The starting design is a helical minibinder of 83 residues, set against a RusA family crossover junction endodeoxyribonuclease from Paracoccaceae. The target sequence may represent just one domain of that protein.

Target: MMFEVPGKPVPKARPRLGRNGSVYTPATTTAFEKTVARYAKAAGVKPASGPISLEIVSEFSIPKTWTKARKSNANGQPHMCRPDLDNLTKSVLDGLNGIAFADDAQVYCVTHRKIRSADCGPGRTIVRIIE

Starting design: DQEDIILELMLTLHNLREDYIEDPSDLSDEFSKAMDSFIKLFNEIFINDRELTDEDFKELVKLAKKAYKDLMKDIKKVEKKNQ

This is the structural model for those sequences.
């Protein structure tokens, strides 16, 4: 099962203490996780009963400020900036919880790459679920 | 449905801001005010699990339209500065 989530990949925000000890959960992370769930459901993803493996590709647009030569060389190449890969994996997994699996312990393997892409619009996340 | 529209609005505003505004000082006070109001109501519904009413939906759309309009002005100003 394979589906795409349009839009710039959004990481799981790390909870932070505010000035008064409050913890923040960014609205953007919540919107992304719910959008992952929406596209998974639309693709027909259902909770697996057994172990699952995930393959994830996070595609980031190439910055407009880069030179023409740098843009041309960047397509398909590693994304070497923030957000961190582990936080991107976390947001996708949290978006799939209750959609692709009932218990995150069922996920025994995750392969995740983040790359620059010339043809992803504002960005794209590609998810493959292997049962 | 109404929730799907609001999620899409949140992500659209985020992506436009992140893609086109590198320096936070280029964001107008008008955009920031509208966006903060949108985020507060968004959080009540999607984080604090308050039911989305038709009045909430209308207010969220109104705030998102305002934020989008102000952000597009900020983006055009930055694009002219960089030409």
């Amino acid at each position: 099962m394979m589906f795409e989530v349009p839009g710039k990949p959004v990481p799981k925000a790390r909870p932070r203490l505010g000035r008064n000890g409050s913890v923040y959960t960014p609205a953007t992370t919540t919107a992304f996780e719910k959008t992952v769930a929406r596209y998974a459901k639309a693709a027909g993803v259902k909770p697996a009963s057994g172990p699952i493996s995930l393959e994830i590709v996070s595609e980031f647009s190439i910055p407009k400020t880069w030179t023409k030569a740098r843009k041309s060389n960047a397509n398909g190449q590693p994304h070497m900036c923030r957000p961190d890969l582990d936080n991107l994996t976390k947001s996708v997994l949290d978006g799939l919880n209750g959609i692709a699996f009932a218990d995150d312990a069922q996920v025994y393997c995750v392969t995740h790459r983040k790359i620059r892409s010339a043809d992803c619009g504002p960005g794209r996340t590609i998810v493959r679920i292997i049962e | 449905d109404q929730e799907d529209i609001i999620l899409e609005l949140m992500l659209t505003l985020h992506n436009l801001r992140e893609d086109y505004i590198e320096d936070p000082s280029d964001l107008s006070d008008e955009f920031s005010k509208a966006m903060d109001s949108f985020i507060k109501l968004f959080n009540e519904i999607f984080i604090n699990d308050r039911e989305l009413t038709d009045e909430d939906f209308k207010e969220l759309v109104k705030l998102a339209k305002k934020a989008y309009k102000d952000l597009m002005k900020d983006i055009k100003k930055v694009e002219k500065k960089n030409q």

Every structure and verdict here comes from computation, and none has been checked by experiment.

The binder lays its first two helices against a helical stretch of the target. From the first helix, Leu7, Met10 and Leu11 gather around the target's Ala31, with Leu7 also reaching Lys34, Met10 reaching Ala27 and Thr28, and Leu11 reaching Phe32. The binder's Asp4 rests on target Arg38, and its His14 on Thr28. Further along, its Glu18 forms a salt bridge with target Lys8, and its Tyr20 hydrogen-bonds to target Lys64. From the second helix, Phe42 covers the target's Ala27, Thr30 and Ala31, Phe46 lies on Lys34, and Ile47 meets Thr30.

Each mutant carries one or more swaps in the binder and is compared with the baseline, the best design up to that point.

Q: Is predicted binding lost with Leu7 to Gln and Met10 to Lys?

A: Yes, it declines sharply, and the mutant has no reliable docked structure. Both original side chains lie against target Ala31, whose methyl group offers nothing to an amide or a charge. Putting polar groups there probably spoils a hydrophobic contact, though the two swaps cannot be judged separately.

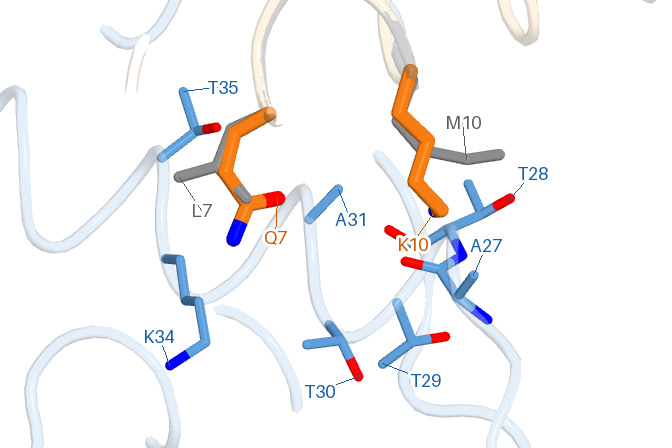
Leu7 to Gln and Met10 to Lys, overlaid on the earlier pose near target Ala27, Thr28, Ala31 and Lys34, with old side chains gray, new ones orange and target residues blue. Only one of the repeated predictions is pictured each time, with dashes for its possible hydrogen bonds; only those that persist from model to model count as bonds in the text.

Q: Could you tell me whether His14 to Ser tends to improve or spoil modelled binding?

A: It tends to improve it. Histidine only rests against target Thr28, whereas serine keeps that contact and adds a hydrogen bond. A small hydroxyl seems a better partner for the threonine than a bulky ring. The binder's Ile47 loosens its contact with target Thr30, but the mutant still comes out ahead and becomes the baseline.

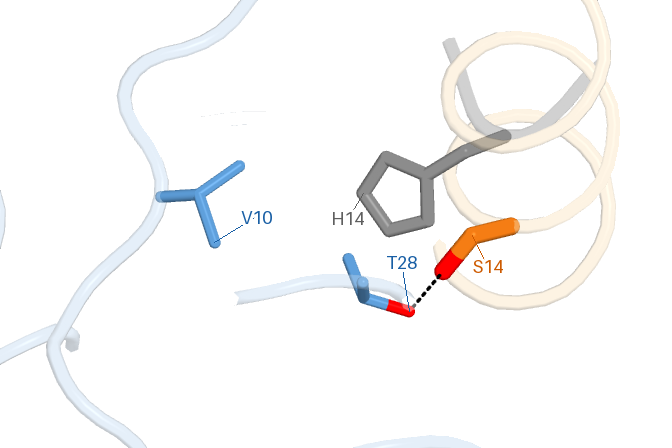
His14 to Ser, beside target Val10 and Thr28.

Q: How does Leu7 to Met compare with the baseline in predicted affinity?

A: It matches it closely. Methionine covers target Ala31 and Lys34 just as leucine does, suggesting that another nonpolar side chain of similar size will serve. Elsewhere, the binder's Ile47 gains contact with target Pro26, while its Asp1 loses a salt bridge to Arg38. Leu7 stays.

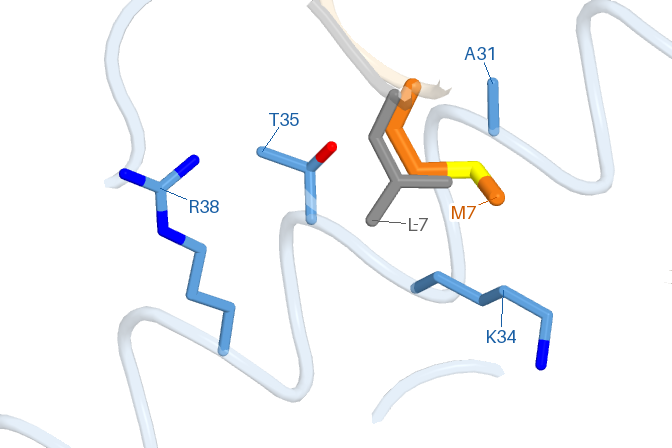
Leu7 to Met, with target Ala31, Lys34, Thr35 and Arg38.

Q: Is the mutant with Met10 to Phe and Leu27 to Thr expected to bind more strongly than the baseline?

A: No, it is far weaker, with no dependable placement on the target. Met10 fits against target Ala27 and Ala31, where a rigid ring may be hard to accommodate. The binder's Leu27, in a loop, only grazes target Asn20. Crowding at position 10 is a plausible cause, but the loop swap could contribute.

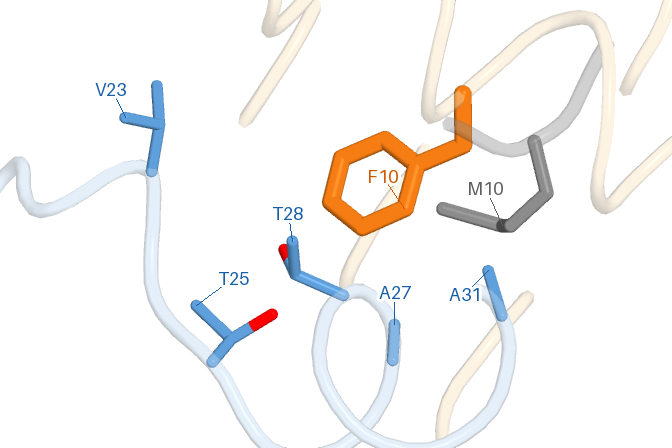
Met10 to Phe, near target Ala27, Thr28 and Ala31.

Q: Does modelled binding suffer with Phe46 to Val and Ile47 to Asn?

A: Yes, severely, and the docking becomes uncertain. In the baseline, Phe46 lies against target Lys34 and Ile47 brushes Thr30. An aromatic ring can cover the hydrocarbon part of a lysine, while valine has less reach and asparagine is polar. Together the swaps probably strip useful nonpolar surface from the second helix.

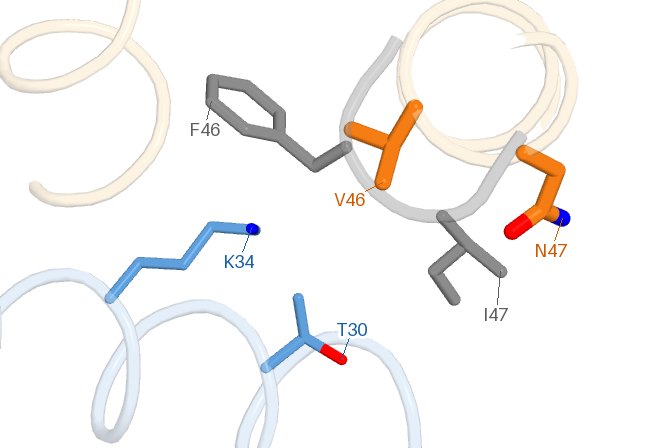
Phe46 to Val and Ile47 to Asn, overlaid on the earlier pose beside target Thr30 and Lys34.

Q: Do Leu7 to Gln and Arg17 to His tend to help or harm predicted binding?

A: They harm it greatly, leaving no credible arrangement of the complex. Leu7 had covered target Ala31 and Lys34, and Arg17 had rested on Tyr24. Glutamine at position 7 has now appeared in two much poorer mutants, which casts suspicion on a polar group there. The shorter reach of histidine may matter as well.

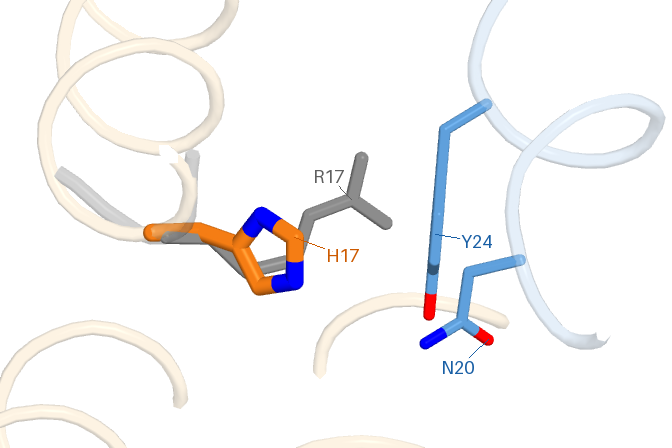
Arg17 to His, overlaid on the earlier pose near target Asn20 and Tyr24.

Q: Where does Asn15 to Gln stand against the baseline in computed affinity?

A: It falls far short, and no trustworthy binding position emerges. Asn15 sits against target Lys8, on a loop. Glutamine keeps the amide and adds just one methylene, so the fit may be sensitive to length. The known contact alone does not explain so large a drop.

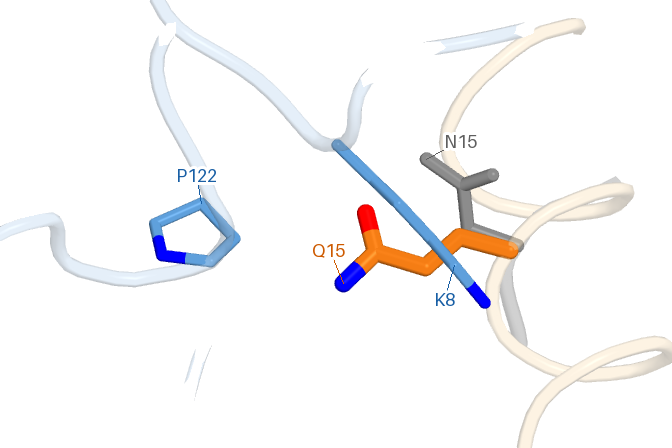
Asn15 to Gln, with target Lys8 and Pro122.

Q: Is the Met35 to Leu mutant a stronger predicted binder than the baseline?

A: No, it is weaker. Both side chains reach from the binder's second helix to target Tyr24, so the contacts give no clear reason. Flexible, sulfur-bearing methionine may settle against the aromatic ring better than branched leucine. Met35 stays.

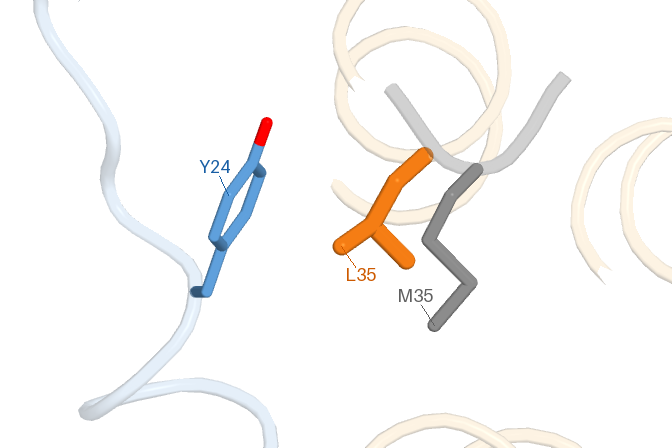
Met35 to Leu, beside target Tyr24.

Q: Is binding predicted to drop with Asp36 to Glu and Phe42 to Met?

A: Yes, steeply, and the mutant cannot be placed with confidence. Asp36 hardly meets target Val23, whereas Phe42 spans Ala27, Thr30 and Ala31. Methionine is hydrophobic but lacks the broad, flat face that can cover such small side chains. Losing the ring is the likelier cause, though this pair does not isolate it.

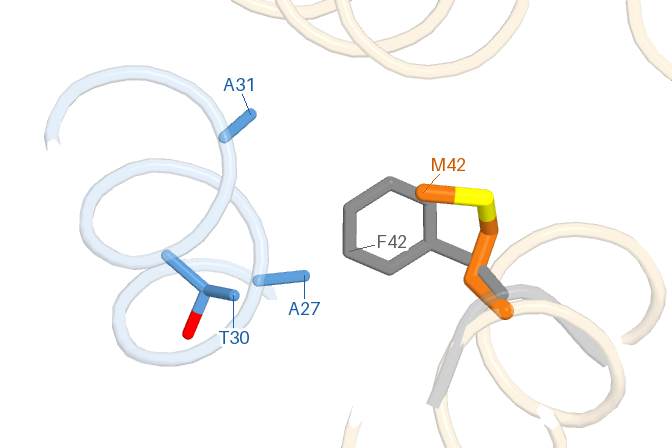
Phe42 to Met, overlaid on the earlier pose with target Ala27, Thr30 and Ala31.

Q: Would you expect Arg17 to Lys with Lys66 to Ile to improve or spoil binding?

A: The pair is predicted to improve it. Lys17 keeps the positive charge but touches target Tyr24 more lightly than arginine did. Position 66, in the binder's third helix, has no lasting contact with the target before or after. The contacts do not account for the gain, and neither swap can claim it alone. Both enter the baseline.

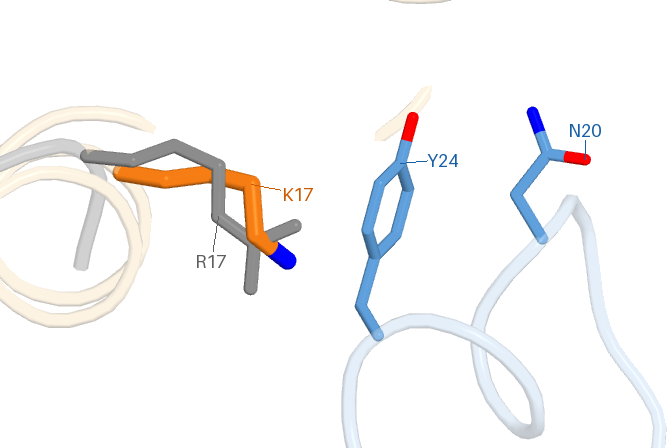
Arg17 to Lys, near target Asn20 and Tyr24.

Q: How does the predicted affinity of Phe42 to Trp with Phe46 to Gln compare with the baseline's?

A: It falls well below, with no convincing docked structure. Tryptophan may be too large for the space Phe42 fills over target Ala27, Thr30 and Ala31. Glutamine also removes the ring that Phe46 lays on target Lys34. Phe46 has a backbone hydrogen bond to that lysine too, but the fate of that bond is unknown.

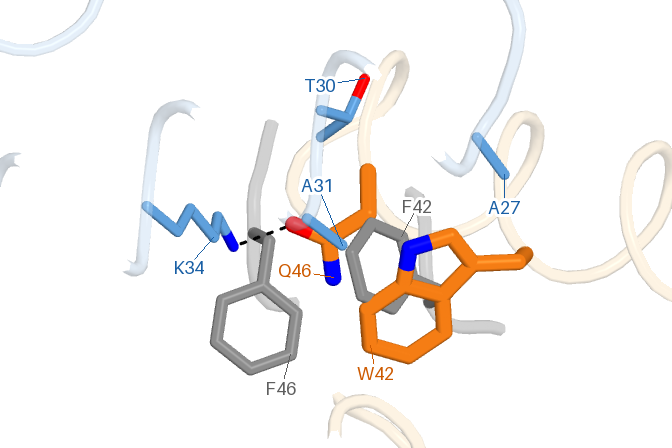
Phe42 to Trp and Phe46 to Gln, with target Ala27, Thr30, Ala31 and Lys34.

Q: Do Asp1 to Val and Leu7 to Ile make a stronger binder in the model?

A: No, an equivalent one. Isoleucine keeps the contacts with target Ala31 and Lys34, again suggesting some freedom among nonpolar residues at position 7. Valine gives up the salt bridge from Asp1 to target Arg38, and the binder's Glu3 loses its own, but Glu8 takes up the arginine instead. These acidic partners appear interchangeable. Neither swap is kept.

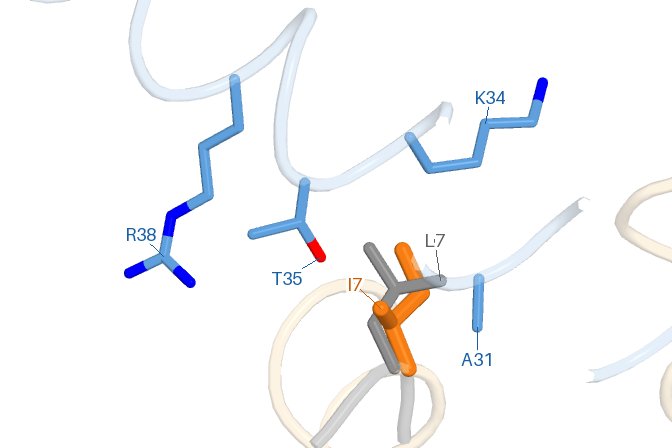
Leu7 to Ile, with target Ala31, Lys34, Thr35 and Arg38.

Q: Is modelled binding lost with Phe42 to Tyr?

A: Yes, it declines drastically, and the docking is no longer reliable. The only addition is a hydroxyl on the ring that covers target Ala27, Thr30 and Ala31. That group may lack room, or be buried without a hydrogen-bonding partner. Being aromatic is evidently not enough here.

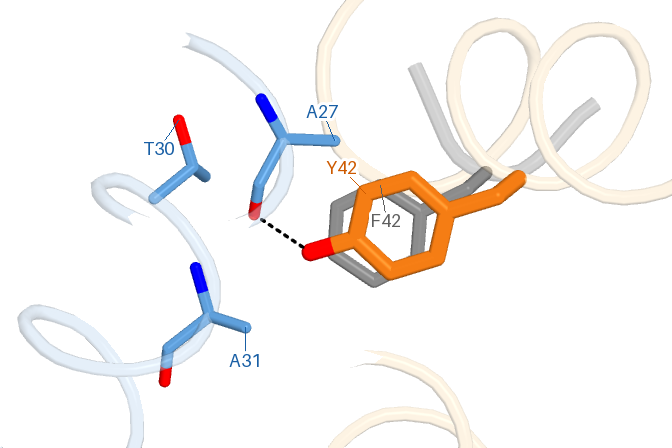
Phe42 to Tyr, against target Ala27, Thr30 and Ala31.

Q: Do Leu11 to Ile and Phe42 to Asn tend to improve or spoil the predicted interface?

A: They spoil it badly, and no firm placement remains. Asparagine puts a small polar group where Phe42 covered the target's alanines and Thr30. Isoleucine branches closer to the backbone than leucine and may fit differently against target Ala31 and Phe32. Given how sensitive position 42 is, this says little about Ile11 itself.

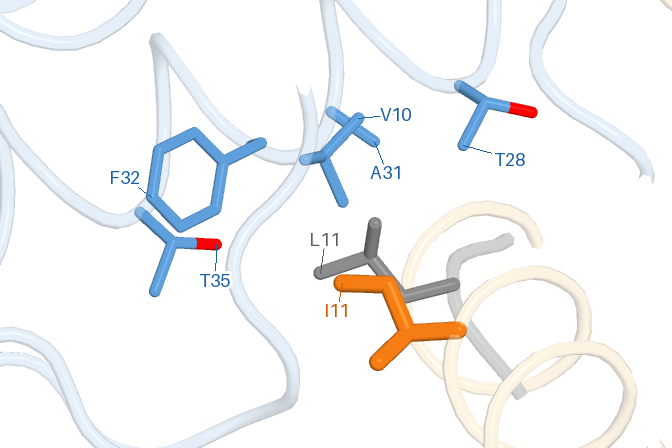
Leu11 to Ile, near target Thr28, Ala31, Phe32 and Thr35.

Q: How does the mutant with Glu8 to Gln and Asn43 to Ser compare in expected affinity?

A: It outperforms the baseline. Glu8 had no persistent contact with the target, while Gln8, whose amide can both donate and accept, hydrogen-bonds to target Thr35. Ser43 only skims target Ala27, as asparagine did, and the binder's Asp4 comes away from Arg38. The new hydrogen bond is a plausible source of the gain, although the swaps are tested only together. Both are carried forward.

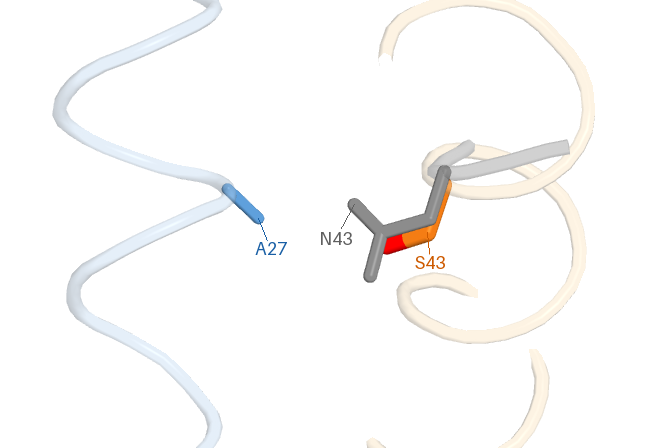
Asn43 to Ser, beside target Ala27.

Q: Is the mutant with Lys17 to Trp and Phe46 to Thr predicted to bind more tightly than the baseline?

A: No, more weakly. Lys17 rests on target Tyr24 in the current baseline, and tryptophan keeps that contact while also reaching Gly18. Thr46 still touches target Lys34 and makes a backbone hydrogen bond to it. The added contacts bring no net benefit, perhaps because threonine covers less of the lysine than a ring does, though either swap could be responsible.

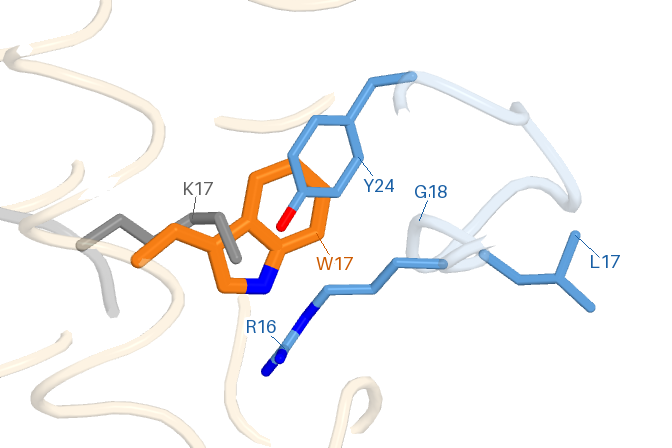
Lys17 to Trp, near target Gly18 and Tyr24.

Q: Does predicted binding fall with Phe42 to Val?

A: Yes, heavily, leaving no dependable model of the complex. Valine is nonpolar but probably too short to cover target Ala27 and Ala31 as the ring does. Taken with the tyrosine result, this suggests that the site needs both the size and the nonpolar character of phenylalanine.

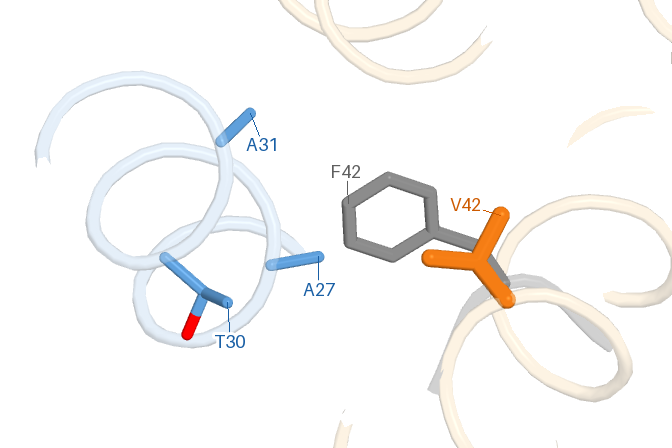
Phe42 to Val, overlaid on the earlier pose with target Ala27, Thr30 and Ala31.

Q: Are Leu11 to Tyr and Pro24 to Arg expected to improve or spoil binding?

A: The prediction is that they spoil it severely, with the binder's position left uncertain. Leu11 nestles against target Ala31 and Phe32, where tyrosine may be too bulky. The binder's Pro24 makes only a glancing contact with target Asn20, but replacing it could loosen its loop. The two effects cannot be separated.

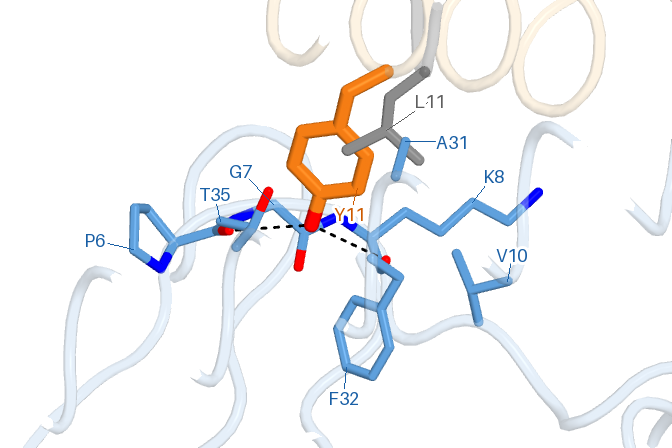
Leu11 to Tyr, among target Lys8, Val10, Ala31, Phe32 and Thr35.

The best design overall carries Glu8 to Gln, His14 to Ser, Arg17 to Lys, Asn43 to Ser and Lys66 to Ile. Its predicted binding is far better than that of the starting design, and its interface is modelled with confidence.

Final design: DQEDIILQLMLTLSNLKEDYIEDPSDLSDEFSKAMDSFIKLFSEIFINDRELTDEDFKELVKLAKIAYKDLMKDIKKVEKKNQ

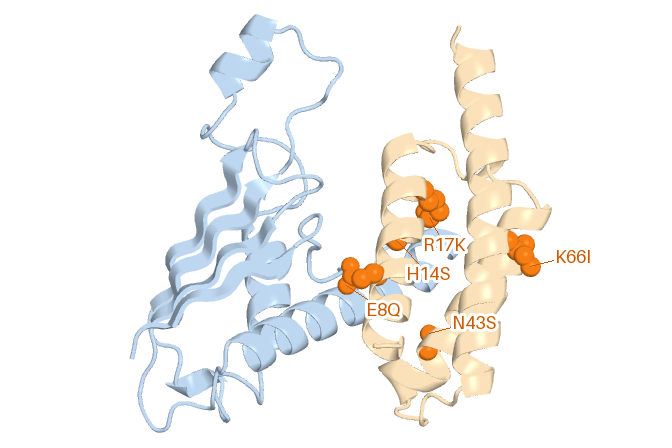
The whole final complex, with the target pale blue, the binder pale orange and side chains that differ from the start as orange spheres.

For this target, the predictions favor close-fitting nonpolar cover over Ala27 and Ala31, supplied by the binder's Leu7, Met10, Leu11 and Phe42. Phenylalanine at 42 is the clearest preference, since tyrosine and valine each cause a large loss on their own. Position 7 accepts leucine, methionine or isoleucine. Met10, Leu11 and Phe46, the last lying on target Lys34, are best retained, though they were changed only alongside other residues.

Around that core, the predictions favor a small hydroxyl at binder position 14 for target Thr28 and, less certainly, a neutral amide at 8 for Thr35. They prefer asparagine to glutamine at 15, beside target Lys8, and methionine to leucine at 35, near Tyr24, which the binder's Lys17 and Ile39 also touch in the final design. Acidic residues complete the edges, with the binder's Asp1 and Glu3 pairing with target Arg38 and its Asp19 with Lys8. The changes to avoid, by these predictions, are polar groups or extra bulk over the target's alanines, smaller replacements for the phenylalanines, and even a slight lengthening at position 15.